The target is a STAS/SEC14 domain-containing protein from Streptomycetaceae.

Target sequence: MTTELDRDDFGRITHDPATGRLELEWFESTANMTDQDFRRSLDRLAELAEEHRPRHVVIDVTLFGFAPGPDTAHWREETIIPRYNDAGIEKFGFVMPPGSPPSGEPVPEPGADFPTGWFASRAALEAWLKQP

Starting minibinder sequence: MTKEEKRELYRFLIFILQILVFIYLAMRRKARKEEERRSEEERRRRRERIRRLKYIIYELMWKIIQEFPDDDPEEGQKVINLFLLFIF

The two are predicted to dock like this:
Amino acid sequence: MTTELDRDDFGRITHDPATGRLELEWFESTANMTDQDFRRSLDRLAELAEEHRPRHVVIDVTLFGFAPGPDTAHWREETIIPRYNDAGIEKFGFVMPPGSPPSGEPVPEPGADFPTGWFASRAALEAWLKQP
Amino acid sequence: MTKEEKRELYRFLIFILQILVFIYLAMRRKARKEEERRSEEERRRRRERIRRLKYIIYELMWKIIQEFPDDDPEEGQKVINLFLLFIF
């Protein structure tokens, strides 16, 4: 049973313990987001990943409208990715807006112990998550 | 510089940016395929060069978004879509 663990103006985080999935869905309001808001949201996702230890994390970016600054991008790689590793995440997937450029097969990001994939549809993401 | 000339410059910069992202993705794909054939130190240096290129491209994308005119949302969306490949 999927449960909403958190919600704010910019997104919601849901958890399905049966599949071991934690999902962040960003809202259209992210067009008005700041770097501080973005950092707070990713801190919250990491906290919930540490608490619930999901096998899979999904982020739905189909409506995401914010471009984090370069310092925030560095912060994410240096601070958030290690927390995802410690939480034991096995797969990390993004649901992309229609028309997004192809990204290739999932591979680990720098510093990540888990592969990350970008998918043009939720169906493609689901197929990947079911693979052993 | 006129408004139209500035808009033409931004479209040219977005075109160059798309080429740079294509090169970055190709380099990353090639590095993944070659990792088993190189020493650990060579693999580390290659990954670091690719990481540096990633952040150079990221900074350019970010600057374009900050300066892009509001009345051309189609071009702005192209840059946002490229950002999503750099992980949010």
């Amino acid at each position: 049973m999927t449960t909403e663990l958190d919600r704010d103006d910019f997104g919601r985080i849901t958890h399905d313990p049966a599949t071991g999935r934690l999902e962040l869905e960003w809202f259209e309001s992210t067009a008005n987001m700041t770097d501080q808001d973005f950092r707070r949201s990713l801190d919250r996702l990491a906290e919930l990943a540490e608490e619930h230890r999901p096998r899979h994390v999904v982020i739905d970016v189909t409506l995401f409208g914010f471009a984090p600054g370069p310092d925030t991008a560095h912060w994410r790689e240096e601070t958030i990715i290690p927390r995802y590793n410690d939480a034991g995440i096995e797969k990390f997937g993004f649901v992309m807006p229609p028309g997004s450029p192809p990204s290739g097969e999932p591979v680990p990001e720098p510093g990540a112990d888990f592969p990350t994939g970008w998918f043009a549809s939720r169906a493609a993401l689901e197929a990947w998550l079911k693979q052993p | 510089m006129t408004k139209e000339e500035k808009r033409e410059l931004y479209r040219f910069l977005i075109f160059i940016l798309q080429i740079l992202v294509f090169i970055y993705l190709a380099m990353r794909r090639k590095a993944r395929k070659e990792e088993e054939r190189r020493s650990e130190e060579e693999r580390r240096r290659r990954r670091e060069r690719i990481r540096r290129l990633k952040y150079i491209i990221y900074e350019l994308m970010w600057k374009i978004i900050q300066e892009f005119p509001d009345d051309d949302p189609e071009e702005g969306q192209k840059v946002i879509n490229l950002f999503l490949l750099f992980i949010f």

All structures and binding outcomes described here are computed predictions, and none has been measured.

## Mutant 1: Tyr58Phe, Ile87Leu

Tyr58, on binder helix 2, lies against target Pro68, Pro70 and Ala73 and hydrogen-bonds to the Pro68 backbone. Ile87, in the binder's tail, grazes target Arg76 and Phe94. With phenylalanine and leucine in their places, the mutant scores below its parent, the starting design, and is discarded. It cannot be placed reliably on the target. Loss of the tyrosine hydroxyl is a plausible cause, though the tail mutation may also contribute.

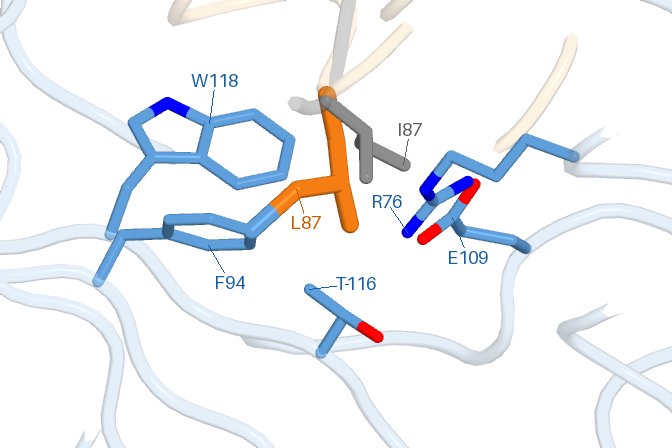
Ile87Leu near target Arg76 and Phe94, with the old side chain gray, the new one orange and target residues blue. Here and below, any dashes link polar atoms that lie close in one sampled model; the text goes by what most predictions agree on, which may be fewer bonds.

## Mutant 2: Arg32Ala, Glu59Gln

Binder Arg32, on helix 1, rests on target Val107, while Glu59, on helix 2, meets target Pro70. Changing them to alanine and glutamine gives a poorer predicted binder, so the parent stays. The binding geometry is uncertain, but alanine is probably too short to cover the valine.

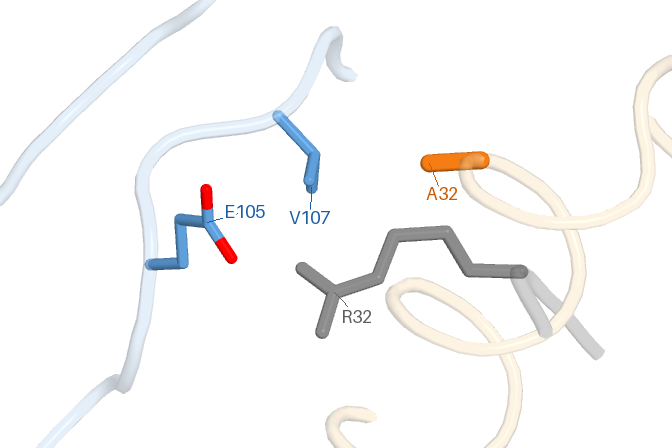
Arg32Ala beside target Glu105 and Val107.

## Mutant 3: Arg51Ala, Leu84Val

Both mutations shorten a binder side chain. Arg51, on helix 2, forms a salt bridge with target Glu77. Leu84, on helix 3, sits among target Val61, Met96 and Pro97, its backbone hydrogen-bonded to Trp118. The mutant comes out behind in the prediction and is dropped. No dependable complex emerges; a lost charge pair or looser hydrophobic packing could be responsible.

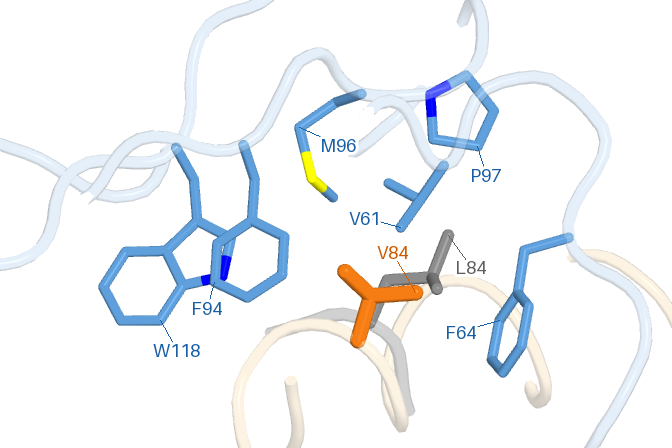
Leu84Val among target Val61, Met96, Pro97 and Trp118.

## Mutant 4: Leu85Tyr, Phe88Met

Leu85, on binder helix 3, only brushes target Met96, Pro101, Ser103 and Trp118. The binder's last residue, Phe88, contacts target Phe38, Phe64 and Pro68. With tyrosine and methionine here, the modelled interaction gets much stronger, and this mutant becomes the parent.

Tyr85 presses against target Met96, Ser103 and Trp118 and hydrogen-bonds to the Pro101 backbone. Met88 keeps target Phe38 and Phe64 and trades Pro68 for Val61 and Phe94. Helix 1 also engages, with binder Arg28 meeting target Trp118 and binder Arg29 reaching target Ser103 and Gly104, although binder Trp62 loses its hydrogen bond to the target's Ala67 backbone. Tyrosine seems to span a gap that leucine leaves open, and flexible methionine may fit the hydrophobic cluster better than a rigid ring. Their contributions cannot be separated.

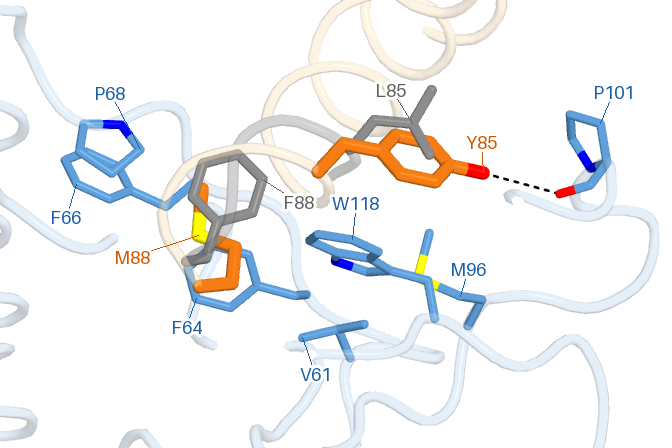
Phe88Met and Leu85Tyr with target Val61, Phe64, Met96, Pro101 and Trp118.

## Mutant 5: Tyr85Gln, Phe86Ile

Glutamine replaces the binder tyrosine lying against target Met96 and Trp118. Isoleucine replaces neighbouring Phe86, whose backbone hydrogen-bonds to target Arg76. The mutant scores far below the parent and is set aside. Its placement is unresolved, but glutamine lacks the ring's broad packing surface, and β-branched isoleucine may strain the end of helix 3.

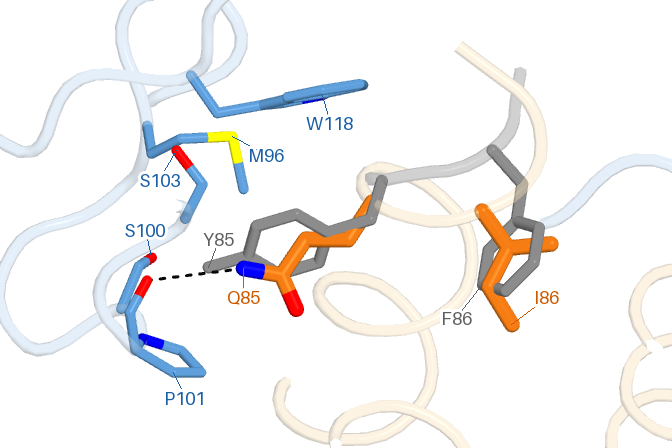
Tyr85Gln and Phe86Ile with target Met96, Pro101, Ser103 and Trp118.

## Mutant 6: Phe22Met, Glu59Ile, Phe86Pro

Binder Phe22, on helix 1, and Glu59 touch target Pro101 and Pro70 respectively, and binder Phe86 makes the backbone bond to target Arg76. Mutating all three yields a much poorer predicted binder, which is not kept. Without a trustworthy structure the cause is open, although proline is a suspect because it removes a backbone NH and restricts the chain.

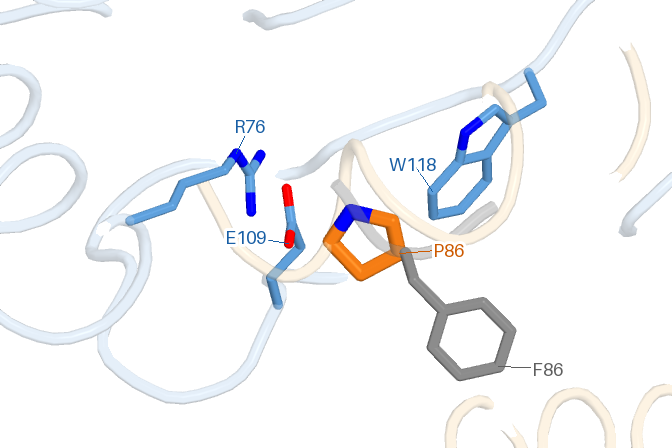
Phe86Pro, overlaid on the parent's pose, near target Arg76, Glu109 and Trp118.

## Mutant 7: Arg29Lys, Tyr55Glu, Tyr85Leu

Binder Arg29 hydrogen-bonds to the target's Ser103 backbone and runs along Gly104, Glu105 and Val107. Tyr55, on binder helix 2, covers target Ala73, His74 and Glu77, hydrogen-bonding to the last. They become lysine and glutamate, while binder Tyr85, bonded to target Pro101, reverts to leucine. The modelled interaction gets much weaker, and the parent stands.

Lys29 pairs with target Glu105, but Glu55 brings negative charge close to target Glu77, and Leu85 retains only target Trp118. Repulsion and lost packing probably combine.

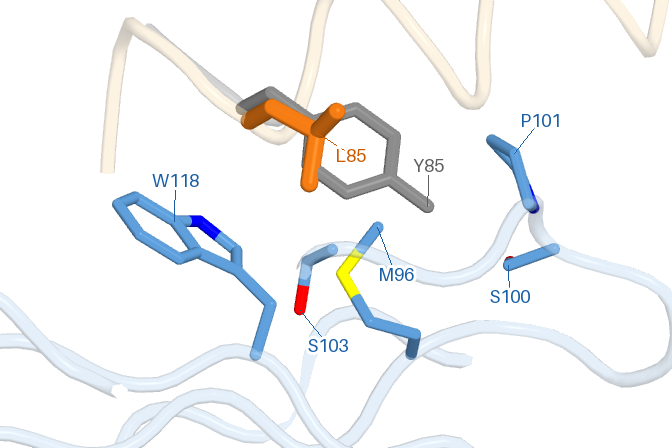
Tyr85Leu beside target Met96, Pro101, Ser103 and Trp118.

## Mutant 8: Arg51Ser, Glu59Ser, Ile87Lys

Serines replace binder Arg51, now paired with target Glu77 and Glu78, and binder Glu59, which touches target Pro70. Lysine replaces binder Ile87, now nestled against target Phe38, Pro68, Ala73 and Arg76. The prediction puts this mutant far behind, and it is discarded. No binding mode is clear. The serines likely give up contacts, while lysine would carry positive charge into a largely nonpolar site beside an arginine.

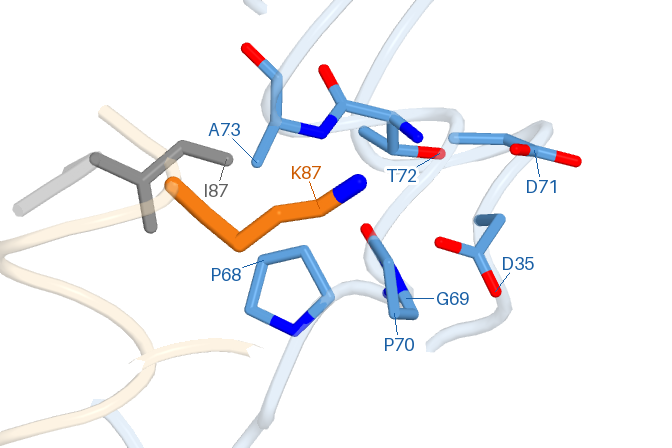
Ile87Lys, overlaid on the parent's pose, near target Pro68, Pro70 and Ala73.

## Mutant 9: Lys33His, Lys54Ile

Binder Lys33, on helix 1, and Lys54, on helix 2, form salt bridges with target Glu105 and Glu77 respectively. With histidine and isoleucine instead, the mutant scores far below the parent and is dropped. Neither new residue holds a lasting contact, and binder Arg29 loses its bond to target Ser103. New contacts elsewhere, including a salt bridge from binder Arg28 to target Glu109, apparently cannot compensate.

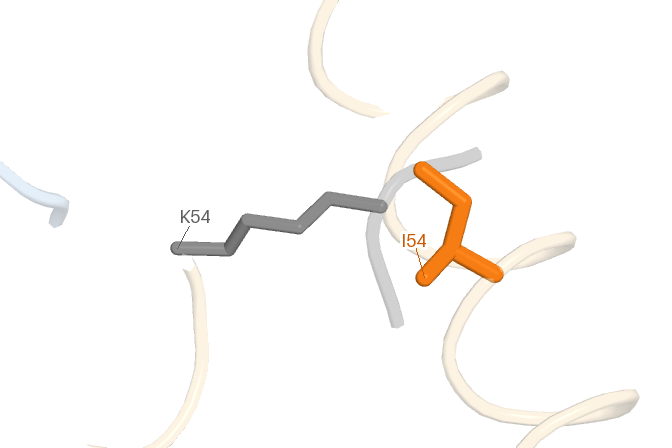
Lys54Ile, with the parent overlaid on the new pose and no target residue close enough to draw.

## Mutant 10: Phe22Gln, Ile65His

Glutamine replaces binder Phe22, which leans on target Pro101, and histidine replaces Ile65 of helix 2, which scarcely reaches target Ala67. The result is a better predicted binder, and both mutations carry forward.

His65 settles against target Ala67, while Gln22 only skims target Pro101 and Pro102. Binder Arg28 gains contact with target Val107 and a hydrogen bond to its backbone. The benefit may come from the histidine's packing, an adjustment of helix 1, or both.

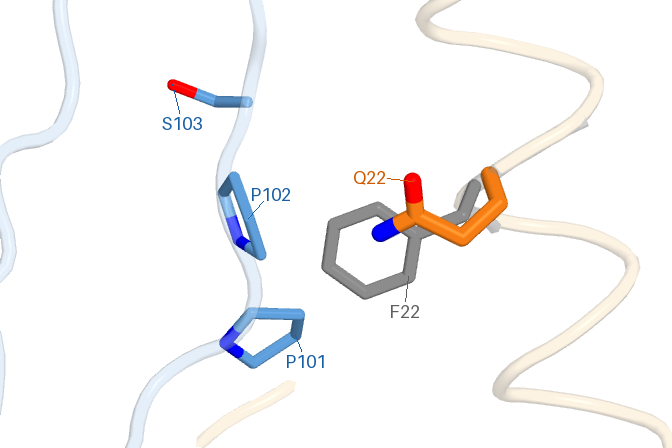
Phe22Gln beside target Pro101, Pro102 and Ser103.

## Mutant 11: Leu25Ile, Tyr55Arg

Leu25, on binder helix 1, lightly touches target Trp118 and becomes isoleucine. Binder Tyr55, spread over target Ala73, His74 and Glu77, becomes arginine. The modelled interaction weakens, so the parent remains.

Ile25 meets target Ser103, but Arg55 merely grazes target His74 and forms no salt bridge with Glu77. A complementary charge seems a poor substitute for a well-seated ring.

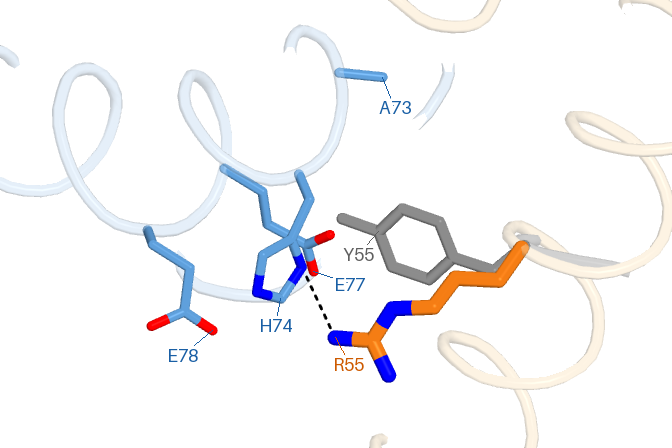
Tyr55Arg near target Ala73, His74, Glu77 and Glu78.

## Mutant 12: Tyr24Arg, Tyr55Trp

Arginine replaces Tyr24 of binder helix 1, at the fringe of target Pro110, and tryptophan replaces the tyrosine hydrogen-bonded to target Glu77. This mutant comes out far behind in the prediction and is not kept.

Arg24 contacts target Pro110 and bonds to the Pro108 backbone. Trp55 keeps the tyrosine's packing partners but loses its hydrogen bond, and binder Arg28 lets go of target Val107 and Trp118. These losses may outweigh the gains, which include new hydrogen bonds from binder Trp62 and Asn81.

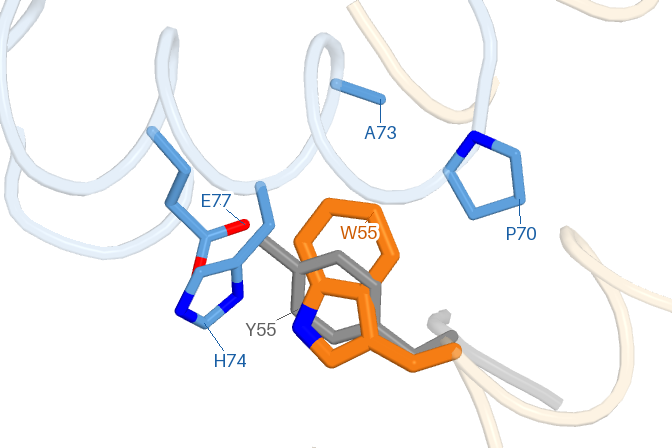
Tyr55Trp against target Ala73, His74 and Glu77.

## Mutant 13: Phe86Glu, Met88Tyr

Binder Phe86 bonds through its backbone to target Arg76. In the current parent, binder Met88 is modelled in a different niche, among target Arg76, Ile81, Tyr84, Phe92 and Phe94. Glutamate and tyrosine at these positions make a much poorer predicted binder, and the parent is retained. The complex is too uncertain to read, but added charge and a bulky, hydroxyl-bearing ring may both be ill suited to this mostly hydrophobic region.

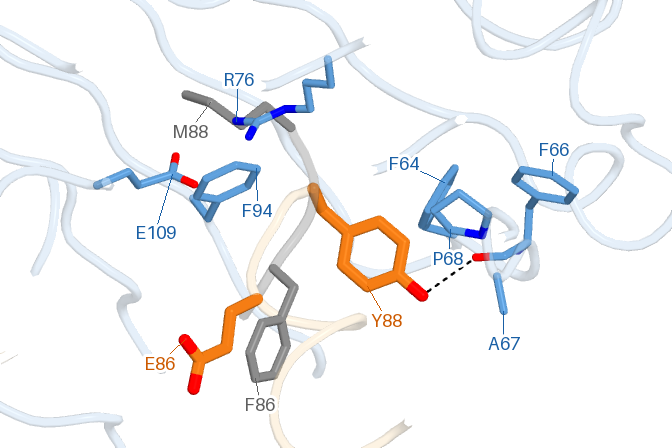
Met88Tyr and Phe86Glu with target Phe64, Arg76, Phe94 and Glu109.

## Mutant 14: Tyr55Ser, Tyr58Thr, Met88Asp

Small polar residues replace the binder tyrosines that hydrogen-bond to target Glu77 and Pro68, and aspartate replaces the methionine beside target Phe92 and Phe94. Scoring far below the parent, the mutant is discarded. It finds no well-defined position, probably because helix 2 loses aromatic surface and the tail would have to bury a carboxylate side chain.

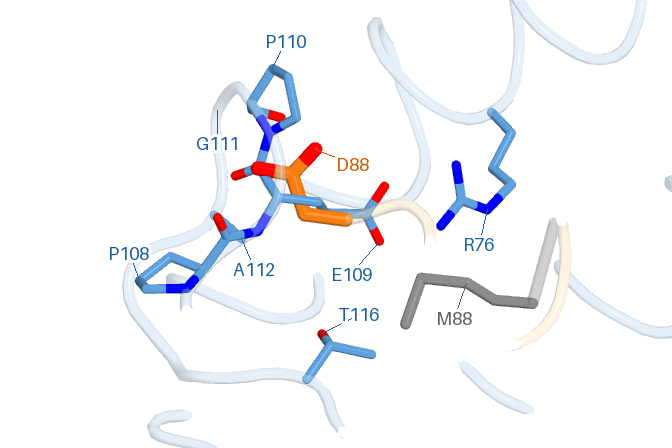
Met88Asp, overlaid on the parent's pose, near target Arg76, Glu109 and Pro110.

## Mutant 15: Arg28Met, Arg32Tyr, Arg51Lys

Three binder arginines change. Arg28 touches target Val107, Glu109 and Trp118 and bonds to the Val107 backbone; Arg32 lies on target Val107 and Pro108; Arg51 pairs with target Glu77. The mutant comes out ahead in the prediction and becomes the parent.

Met28 keeps only target Trp118, Tyr32 covers the same residues as before, and Lys51 preserves the salt bridge while reaching target Pro110. Binder Ile87 gains contact with target Ala73 and a backbone hydrogen bond to Arg76. Uncharged side chains may suit the nonpolar patch under helix 1, though no single mutation can be credited.

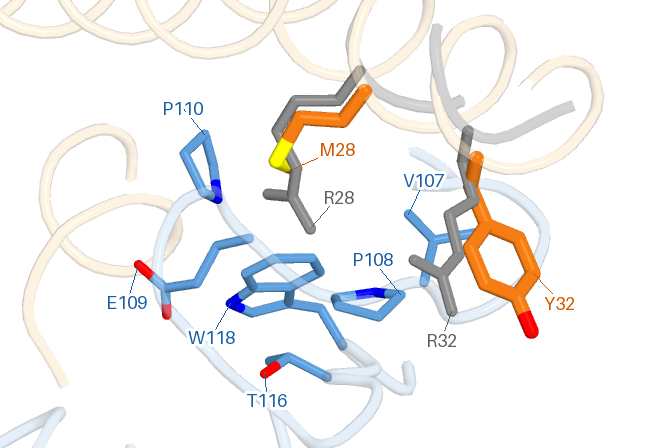
Arg28Met and Arg32Tyr with target Val107, Pro108 and Trp118.

## Mutant 16: Arg47Lys, Tyr55His

On binder helix 2, lysine replaces Arg47, which just reaches target Pro110, and histidine replaces Tyr55 over target Ala73, His74 and Glu77. The modelled interaction is essentially unchanged, and the parent stays. Lys47 remains peripheral. His55 gives up the packing but keeps the hydrogen bond to target Glu77, suggesting that this bond matters more than ring size.

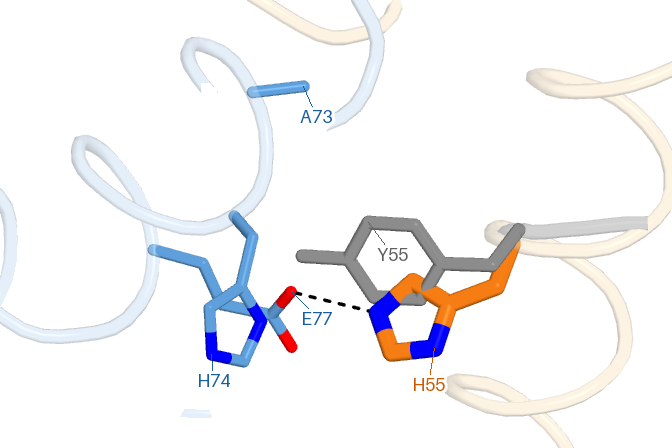
Tyr55His beside target Ala73, His74 and Glu77.

## Mutant 17: Tyr55His, Trp62Tyr, Asp72Ser

Histidine again replaces the tyrosine bonded to target Glu77. Trp62, on binder helix 2, lies along target Ala67 to Pro70 and becomes tyrosine, while binder Asp72, in a loop without stable target contact, becomes serine. The mutant scores about level with the parent and is not adopted.

His55 touches target His74 and bonds to Glu77, Tyr62 loses only target Ala67, and Ser72 stays unengaged. Binder Ile80 picks up that alanine, perhaps offsetting the smaller ring.

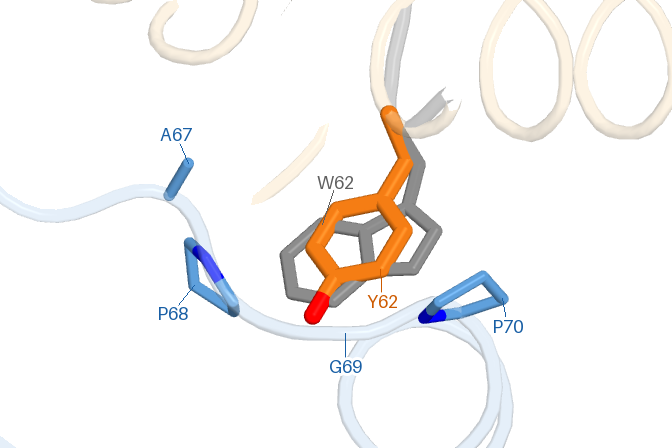
Trp62Tyr along target Ala67, Pro68, Gly69 and Pro70.

## What the target wants from a binder

The best design is mutant 15, a far better predicted binder than the start. It carries Phe22Gln, Arg28Met, Arg32Tyr, Arg51Lys, Ile65His, Leu85Tyr and Phe88Met.

Final sequence: MTKEEKRELYRFLIFILQILVQIYLAMMRKAYKEEERRSEEERRRRRERIKRLKYIIYELMWKIHQEFPDDDPEEGQKVINLFLYFIM

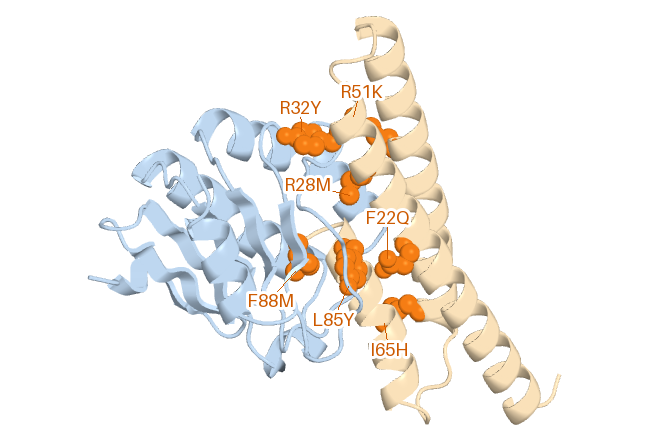
The final complex, with the target pale blue, the binder pale orange and side chains that differ from the start as orange spheres.

Because every mutant combines mutations, preferences at single positions are inferences. At the binder's C-terminal end, the predictions favor hydrophobic side chains with enough reach: Leu84 against target Val61 and Met96, Ile87 against target Pro68 and Ala73, and Met88 among target Phe38, Phe64 and Phe94. Binder Tyr85 supplies both a ring for target Trp118 and a hydroxyl for the Pro101 backbone, while the backbone of binder residues 86 to 88 holds target Arg76.

On helix 2, they favor aromatic residues at binder positions 58 and 62 over the target's Ala67 to Pro70 stretch. Target Glu77 is best met by positive charges at binder positions 51 and 54 and a hydrogen-bonding tyrosine or histidine at 55. On helix 1, binder Met28 and Tyr32 cover target Trp118, Val107 and Pro108, while binder Arg29 and Lys33 engage the target's Ser103 backbone and Glu105.

The predictions disfavor designs that shorten these anchors to small side chains, remove the salt bridges, set an acid opposite target Glu77, or put proline or charged side chains into the binder's last three positions.